# Mutating a minibinder against phosphoheptose isomerase

The target is phosphoheptose isomerase from Pseudomonadota.

Target sequence: MDLIKRVTRHFTDSANLKLTLANELSSPIAMAAEKMFQCLLNEGKILACGNGGSAADAQHFAAELLNRFEMERPPLAAIALTTDSSTLTSIANDYHYNEIFSKQVRGLGHSRDVLLAISTSGNSANIIEAVKVAHEREMSVVALTGKGEVKWLSS

Starting binder sequence: MSSSSSSSDDDEERREVLEEAREIASQLVSILFEDSDPDDDEKILAILLAIFLILAPIFKYESEDPLYIYIFDSKGKILVSASLSS

This is the structural model for those sequences.
């Protein structure tokens, strides 16, 4: 809440153009950002995955954290699991396409890390497997989906 | 202003949504640092918020369903289950 209140205060000190941004600030987005913020403060990293257009989204997210976004700052730890074609194709060939992200989570993920899982369908088996392994690794998970289904829930 | 006219226009509409989201995110970053000297924690949070604002419209465009956010803690417990639709 303190981080949300500080961001909101900055909005209220600004011109009318900023009202659009205040309308986009919501508790779920702020909570996701807070989870990732605490991860990065605790020397964790963000692992991001998705298929198709969501693979591009995962890549964009990681690039924005490692580079700078609109201002100078140190790089922030993020890795897109969607970009190493040798890793992706070898896992798909030697194991199963459903494991292309989850095997990377198992090898790279630590309990202080966060998985960003992006699935517009909510039914992508390789995303569901990645979330399952993230839970086994005691990682926090932020999941973005276009479906209200709860298939990803372990309880 | 702009008008959509065909099925090939879905890519153009996606680009327009992404450009608008990027503009909103750029304005958020500008607002947060224009009138203050934010500390490092505020900078990191602002960056994460801006990036999520870029991603949210993409999901609304690519899906006719609303954008859903699930946040799980390290024990697999759901902390947030929310819809970001109008």
């Amino acid at each position: 809440m303190d981080l949300i209140k500080r961001v909101t205060r900055h909005f209220t000190d600004s011109a009318n153009l900023k009202l659009t941004l205040a309308n986009e600030l919501s508790s779920p987005i702020a909570m996701a950002a807070e989870k990732m913020f605490q991860c990065l403060l605790n020397e964790g990293k963000i692992l991001a995955c998705g298929n198709g257009g969501s693979a591009a989204d995962a890549q964009h997210f990681a690039a924005e954290l490692l580079n700078r976004f609109e201002m100078e700052r140190p790089p922030l730890a993020a890795i897109a699991l969607t970009t190493d074609s040798s890793t992706l194709t070898s896992i798909a060939n030697d194991y199963h396409y459903n494991e292309i992200f989850s095997k990377q989570v198992r090898g790279l993920g630590h309990s202080r890390d966060v998985l960003l899982a992006i699935s517009t369908s909510g039914n992508s088996a390789n995303i569901i497997e990645a979330v399952k392994v993230a839970h086994e690794r005691e990682m926090s998970v932020v999941a973005l989906t276009g479906k209200g289904e709860v298939k990803w829930l372990s309880s | 202003m702009s008008s959509s006219s065909s099925s090939s226009d879905d890519d153009e509409e996606r680009r327009e949504v992404l450009e608008e989201a990027r503009e909103i995110a750029s304005q958020l970053v500008s607002i947060l640092f224009e009138d203050s000297d934010p500390d490092d924690d505020e900078k990191i949070l602002a960056i994460l918020l801006a990036i999520f604002l870029i991603l949210a419209p993409i999901f609304k465009y690519e899906s006719e369903d609303p954008l859903y956010i699930y946040i799980f803690d390290s024990k697999g417990k759901i902390l947030v289950s929310a819809s970001l639709s109008s």

All structures and effects on binding here are computed predictions, untested by experiment.

## Design 1: I47Y

Does the binder mutation I47Y make binding tighter, looser or the same? About the same, by prediction. Ile47, in the binder's second helix, rests against target Arg73. Tyrosine keeps that contact and hydrogen-bonds to the backbone of target Met71, but binder Lys43, Leu48 and Leu49 lose some packing, perhaps cancelling the gain. The starting sequence remains the working design.

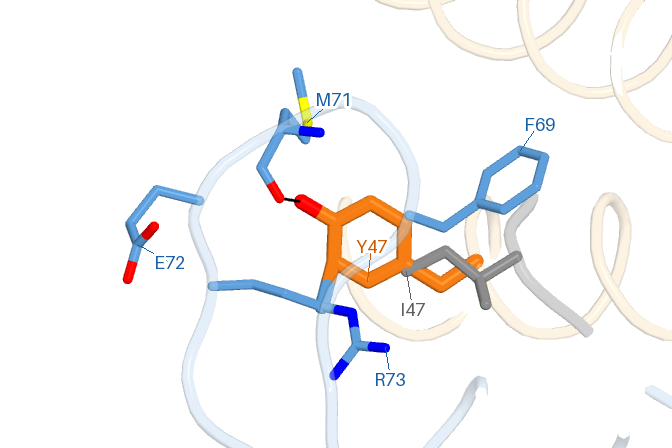
I47Y, with the old side chain gray, the new one orange, and target Phe69, Met71, Glu72 and Arg73 blue. In every panel, a dashed line is a polar contact in that particular model; some don't hold up in repeat predictions, and the text doesn't count them.

## Design 2: S5P/I47Y/P57R

Is S5P/I47Y/P57R good or bad for binding? Good, the model predicts, and this becomes the working design. Binder Pro57 has no steady partner, whereas Arg57 forms a salt bridge with target Glu24. Binder Tyr47 meets target Phe69, Arg73 and the Glu64 backbone, while position 5 makes no lasting contact. Since I47Y alone changes little, the new charge pair is a plausible contributor, but its effect is not isolated.

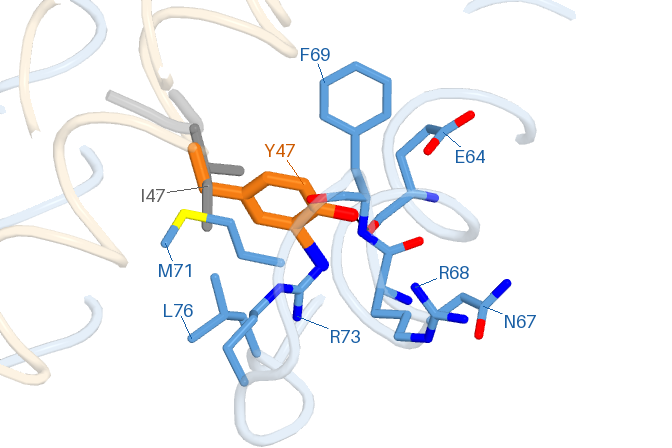
I47Y among target Glu64, Phe69, Met71 and Arg73.

## Design 3: F72L/S74F/A82S

Might F72L/S74F/A82S bind more poorly? Yes, poorer binding is expected, and the mutations are dropped. In the binder's first strand, Leu72 keeps the backbone pairing with target Val141 but loses phenylalanine's contact with target Trp152. S74F trades a backbone hydrogen bond with target Ser140 for packing against Glu138, while binder Ser82 still touches target Pro28. Either loss could matter.

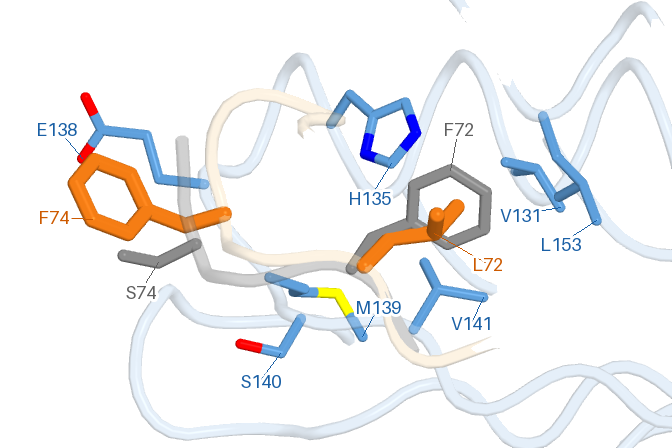
F72L and S74F near target His135, Glu138, Ser140, Val141 and Leu153.

## Design 4: A82Q

Does A82Q weaken or strengthen binding? Neither; predicted binding holds steady. Alanine and glutamine both touch target Pro28 from the binder's second strand, suggesting room for a longer, polar side chain but little use for it. The working design keeps Ala82.

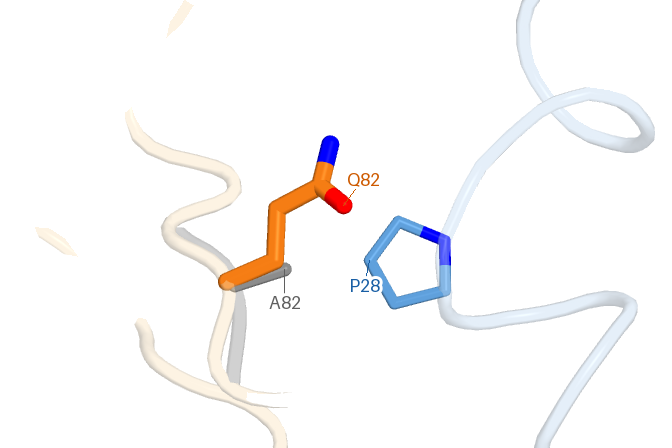
A82Q beside target Pro28.

## Design 5: F52Y

Would you expect F52Y to destabilise the complex? Yes, the modelled complex is less stable. Binder Phe52 reaches from the second helix into a hydrophobic pocket of target Ile29, Ala32, Met36, Val142 and Leu144. Tyrosine retains only Ile29, probably because its hydroxyl is costly to fit and bury among nonpolar groups. Phe52 stays.

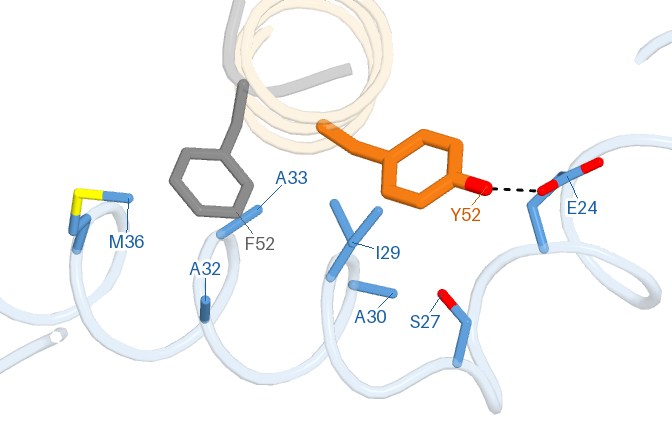
F52Y with target Glu24, Ile29, Ala32 and Met36.

## Design 6: F52I/E62F/D73F

What is your verdict on F52I/E62F/D73F: tighter, looser or the same? Far looser, by prediction, so none is kept. Beforehand, binder Phe52 fills its pocket, Glu62 lies near target Asp57, and binder Asp73 grazes target Met139 and Ser140. The variant cannot be placed reliably, leaving its contacts unknown. The smaller, branched isoleucine may underfill the pocket, though the other mutations could share the blame.

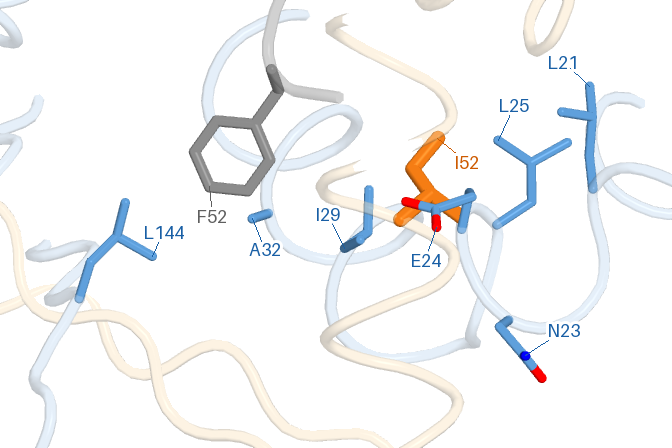
F52I laid onto the earlier design's pose, near target Ile29, Ala32 and Leu144.

## Design 7: E62K

Is E62K good for binding, or bad? Neither, in the model. Binder Glu62 sits close to the likewise negative target Asp57; lysine forms a salt bridge there and hydrogen-bonds to the backbone of target Gly53. These attractive contacts do not explain the flat result. The working design keeps Glu62.

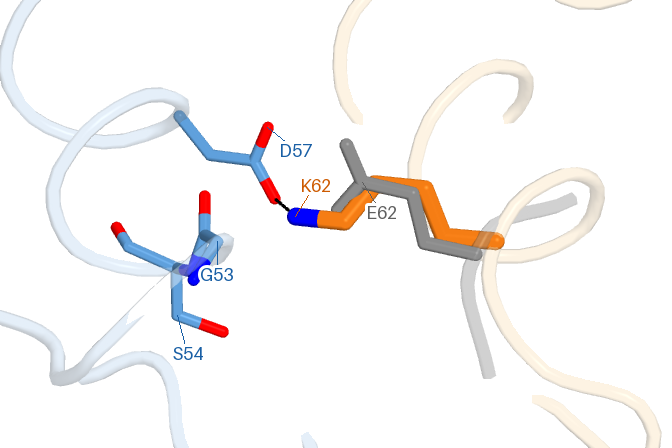
E62K beside target Gly53, Ser54 and Asp57.

## Design 8: I44W/I69E/L79T

Should we expect poorer binding from I44W/I69E/L79T? Yes, far poorer binding is predicted, and the set is discarded. Binder Ile44 normally lies against target Phe37 and Leu76, and binder Ile69 against target Pro28, Ile29 and Leu144; binder Leu79 only brushes target Lys35. No dependable arrangement emerges for the variant. Extra bulk at 44 or a charge amid nonpolar neighbours at 69 could be responsible.

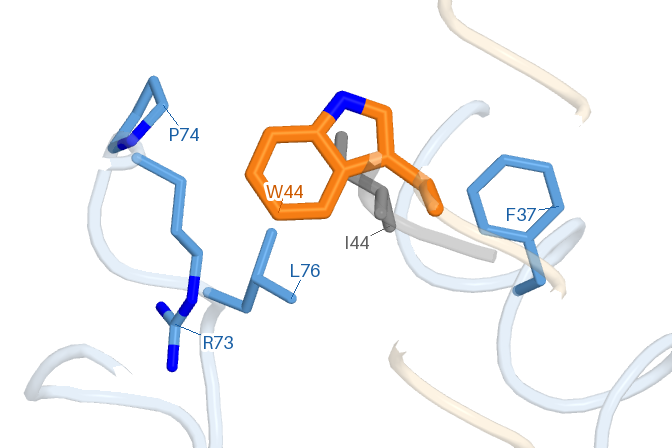
I44W with target Phe37, Arg73, Pro74 and Leu76.

## Design 9: S74N

Does S74N strengthen binding or weaken it? Neither; computed binding is similar, and the binder keeps Ser74. This loop serine makes a backbone hydrogen bond with target Ser140, whereas asparagine merely skims target Glu138, Met139 and Ser140. The bond appears dispensable, so its loss alone probably does not explain design 3.

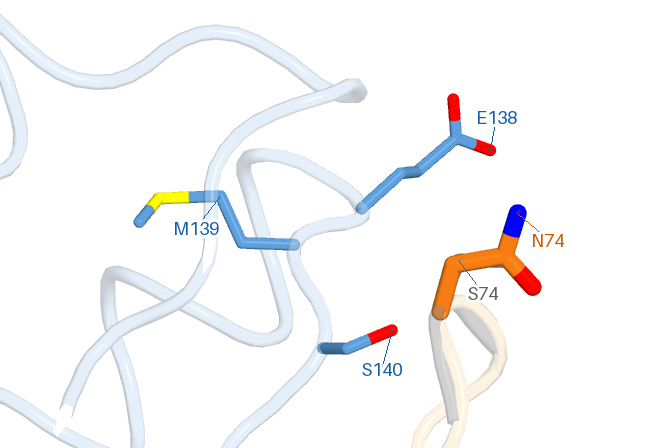
S74N next to target Glu138, Met139 and Ser140.

## Design 10: L49Y

Would L49Y destabilise the complex? No, predicted stability stays about the same. Binder Leu49 touches target Ala30 and Ala33, and tyrosine extends that patch to Glu24, Leu25 and Ile29. The site seems to accommodate a ring without rewarding it, and the working design retains leucine.

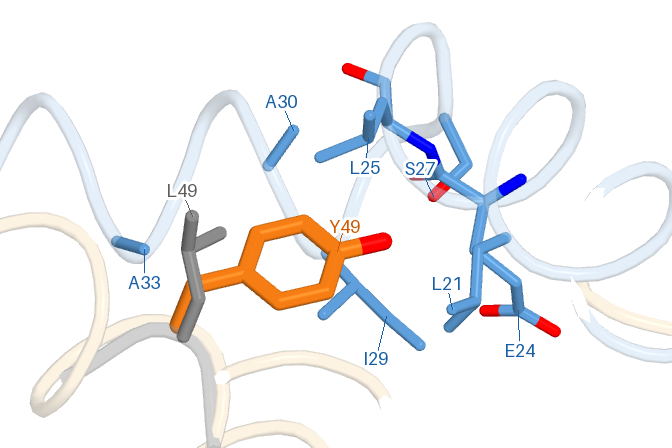
L49Y among target Glu24, Leu25, Ile29, Ala30 and Ala33.

## Design 11: P66D

Tighter, looser or unchanged: what does P66D do to binding? It is predicted to be tighter, and Asp66 joins the working design. Both proline and aspartate make only glancing contact with target Thr145 and Gly146, so local contacts do not explain the gain. Removing proline's backbone constraint might help this binder loop lead into the first strand.

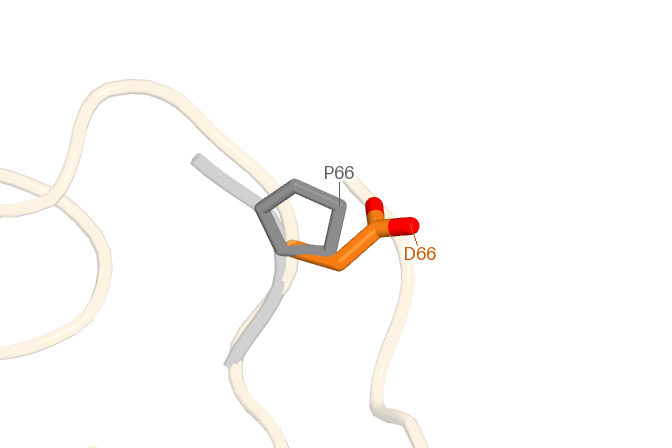
P66D, with no target residue close enough to be drawn.

## Design 12: R22Y

Is R22Y good or bad for binding? Good, by prediction, and it is carried forward. In the working design's first helix, Arg22 forms a salt bridge with target Glu64. Tyrosine instead hydrogen-bonds to target His60 and Glu64 and lies against both, as well as Phe69. A ring bearing a hydroxyl seems to suit this partly aromatic, partly polar surface.

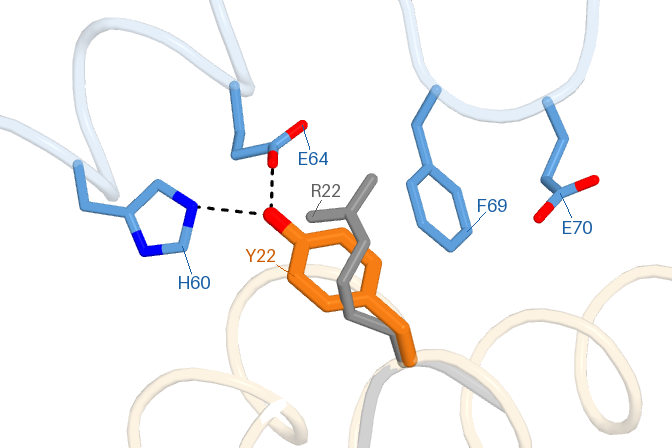
R22Y with target His60, Glu64, Phe69 and Glu70.

## Design 13: F52Y

Might F52Y make the updated working design bind more poorly? Yes, much poorer binding is expected, so Phe52 remains. Its pocket on the target now also includes Phe61, yet tyrosine again touches only target Ile29. The repeat supports the inference that this pocket disfavours a hydroxyl.

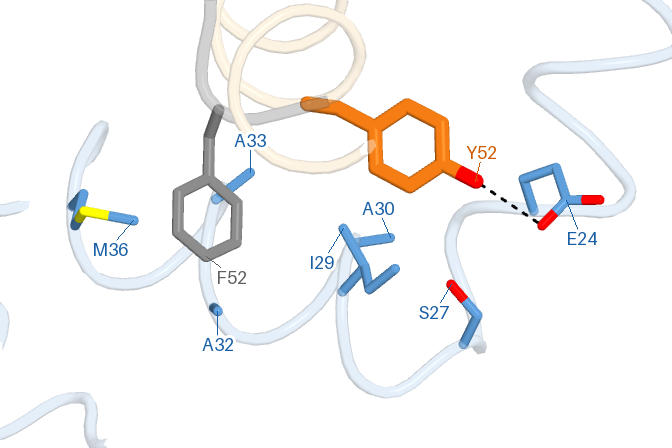
F52Y near target Ile29, Ala32, Ala33 and Met36.

## Design 14: E20R/F52Y/Y61H

Does E20R/F52Y/Y61H weaken or strengthen binding? It greatly weakens predicted binding and is not kept. Binder Tyr52 loses most of the pocket and hydrogen-bonds to target Glu24. The binder shifts, and its Tyr22 and Ala25 lose target Phe69. Binder His61 gains a hydrogen bond to target Asp57 that Tyr61 lacks, while position 20 has no steady partner either way. Given its effect alone, F52Y is the likeliest cause.

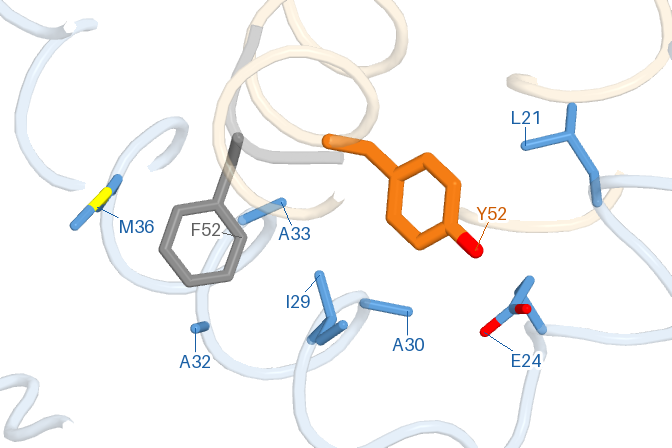
F52Y beside target Glu24, Ile29 and Ala30.

## Design 15: I44N/A50T/I69L

Do you expect I44N/A50T/I69L to destabilise the complex? Yes, the modelled complex is far less stable, and the working design stands. I44N keeps target Phe37 but loses Leu76, A50T exchanges target Phe69 for Arg73, and I69L keeps target Pro28 but loses Ile29 and Leu144. The binder also shifts. Added polarity and altered shape probably disturb the hydrophobic fit, though no mutation can be singled out.

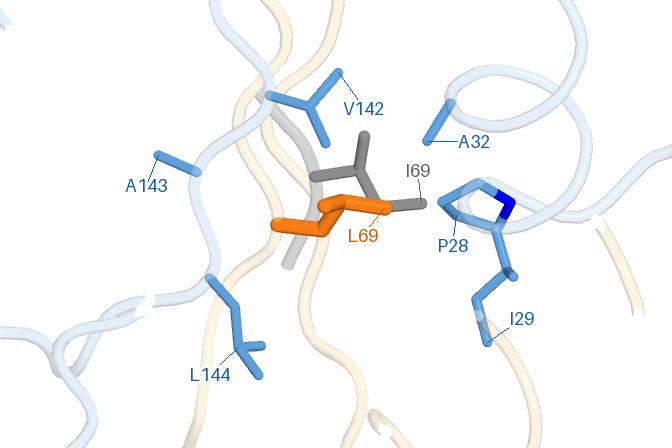
I69L with target Pro28, Ile29, Val142 and Leu144.

## What the predictions favour

Design 12, carrying S5P/R22Y/I47Y/P57R/P66D, is the best overall. Its interface is confidently modelled, and it is predicted to bind far better than the start.

Final binder sequence: MSSSPSSSDDDEERREVLEEAYEIASQLVSILFEDSDPDDDEKILAYLLAIFLILARIFKYESEDDLYIYIFDSKGKILVSASLSS

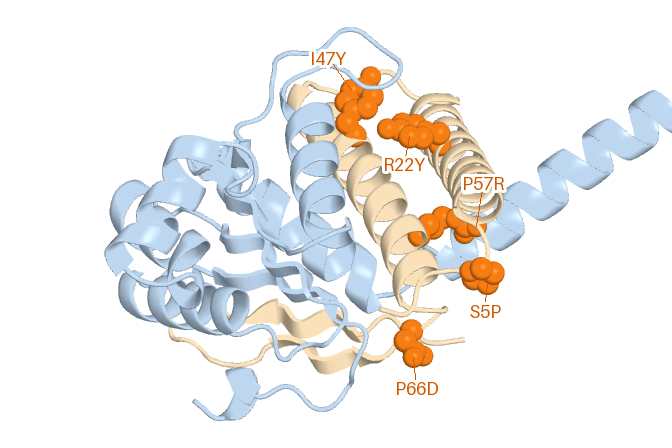
The final complex, with the target pale blue, the binder pale orange, and side chains that differ from the start as orange spheres.

The predictions favour a hydrophobic helix face, with binder Phe52 in the pocket around target Met36 and Leu144, flanked by binder Ile44, Leu48, Ile51 and Leu55. Alongside it, binder Tyr68, Tyr70 and Phe72 pair their backbones with target Thr145, Ala143 and Val141, while binder Ile69 adds nonpolar packing. Around this core, the binder is favoured by tyrosine at 22, aspartate at 66 and possibly arginine at 57, opposite target Glu24.

Extra contacts at binder positions 47, 49 and 62 bring no predicted gain on their own. The clearest thing to avoid is tyrosine at 52. Replacing the isoleucines at 44 and 69 or shrinking the rings at 52 and 72 also looks risky, although that evidence comes only from combined mutations.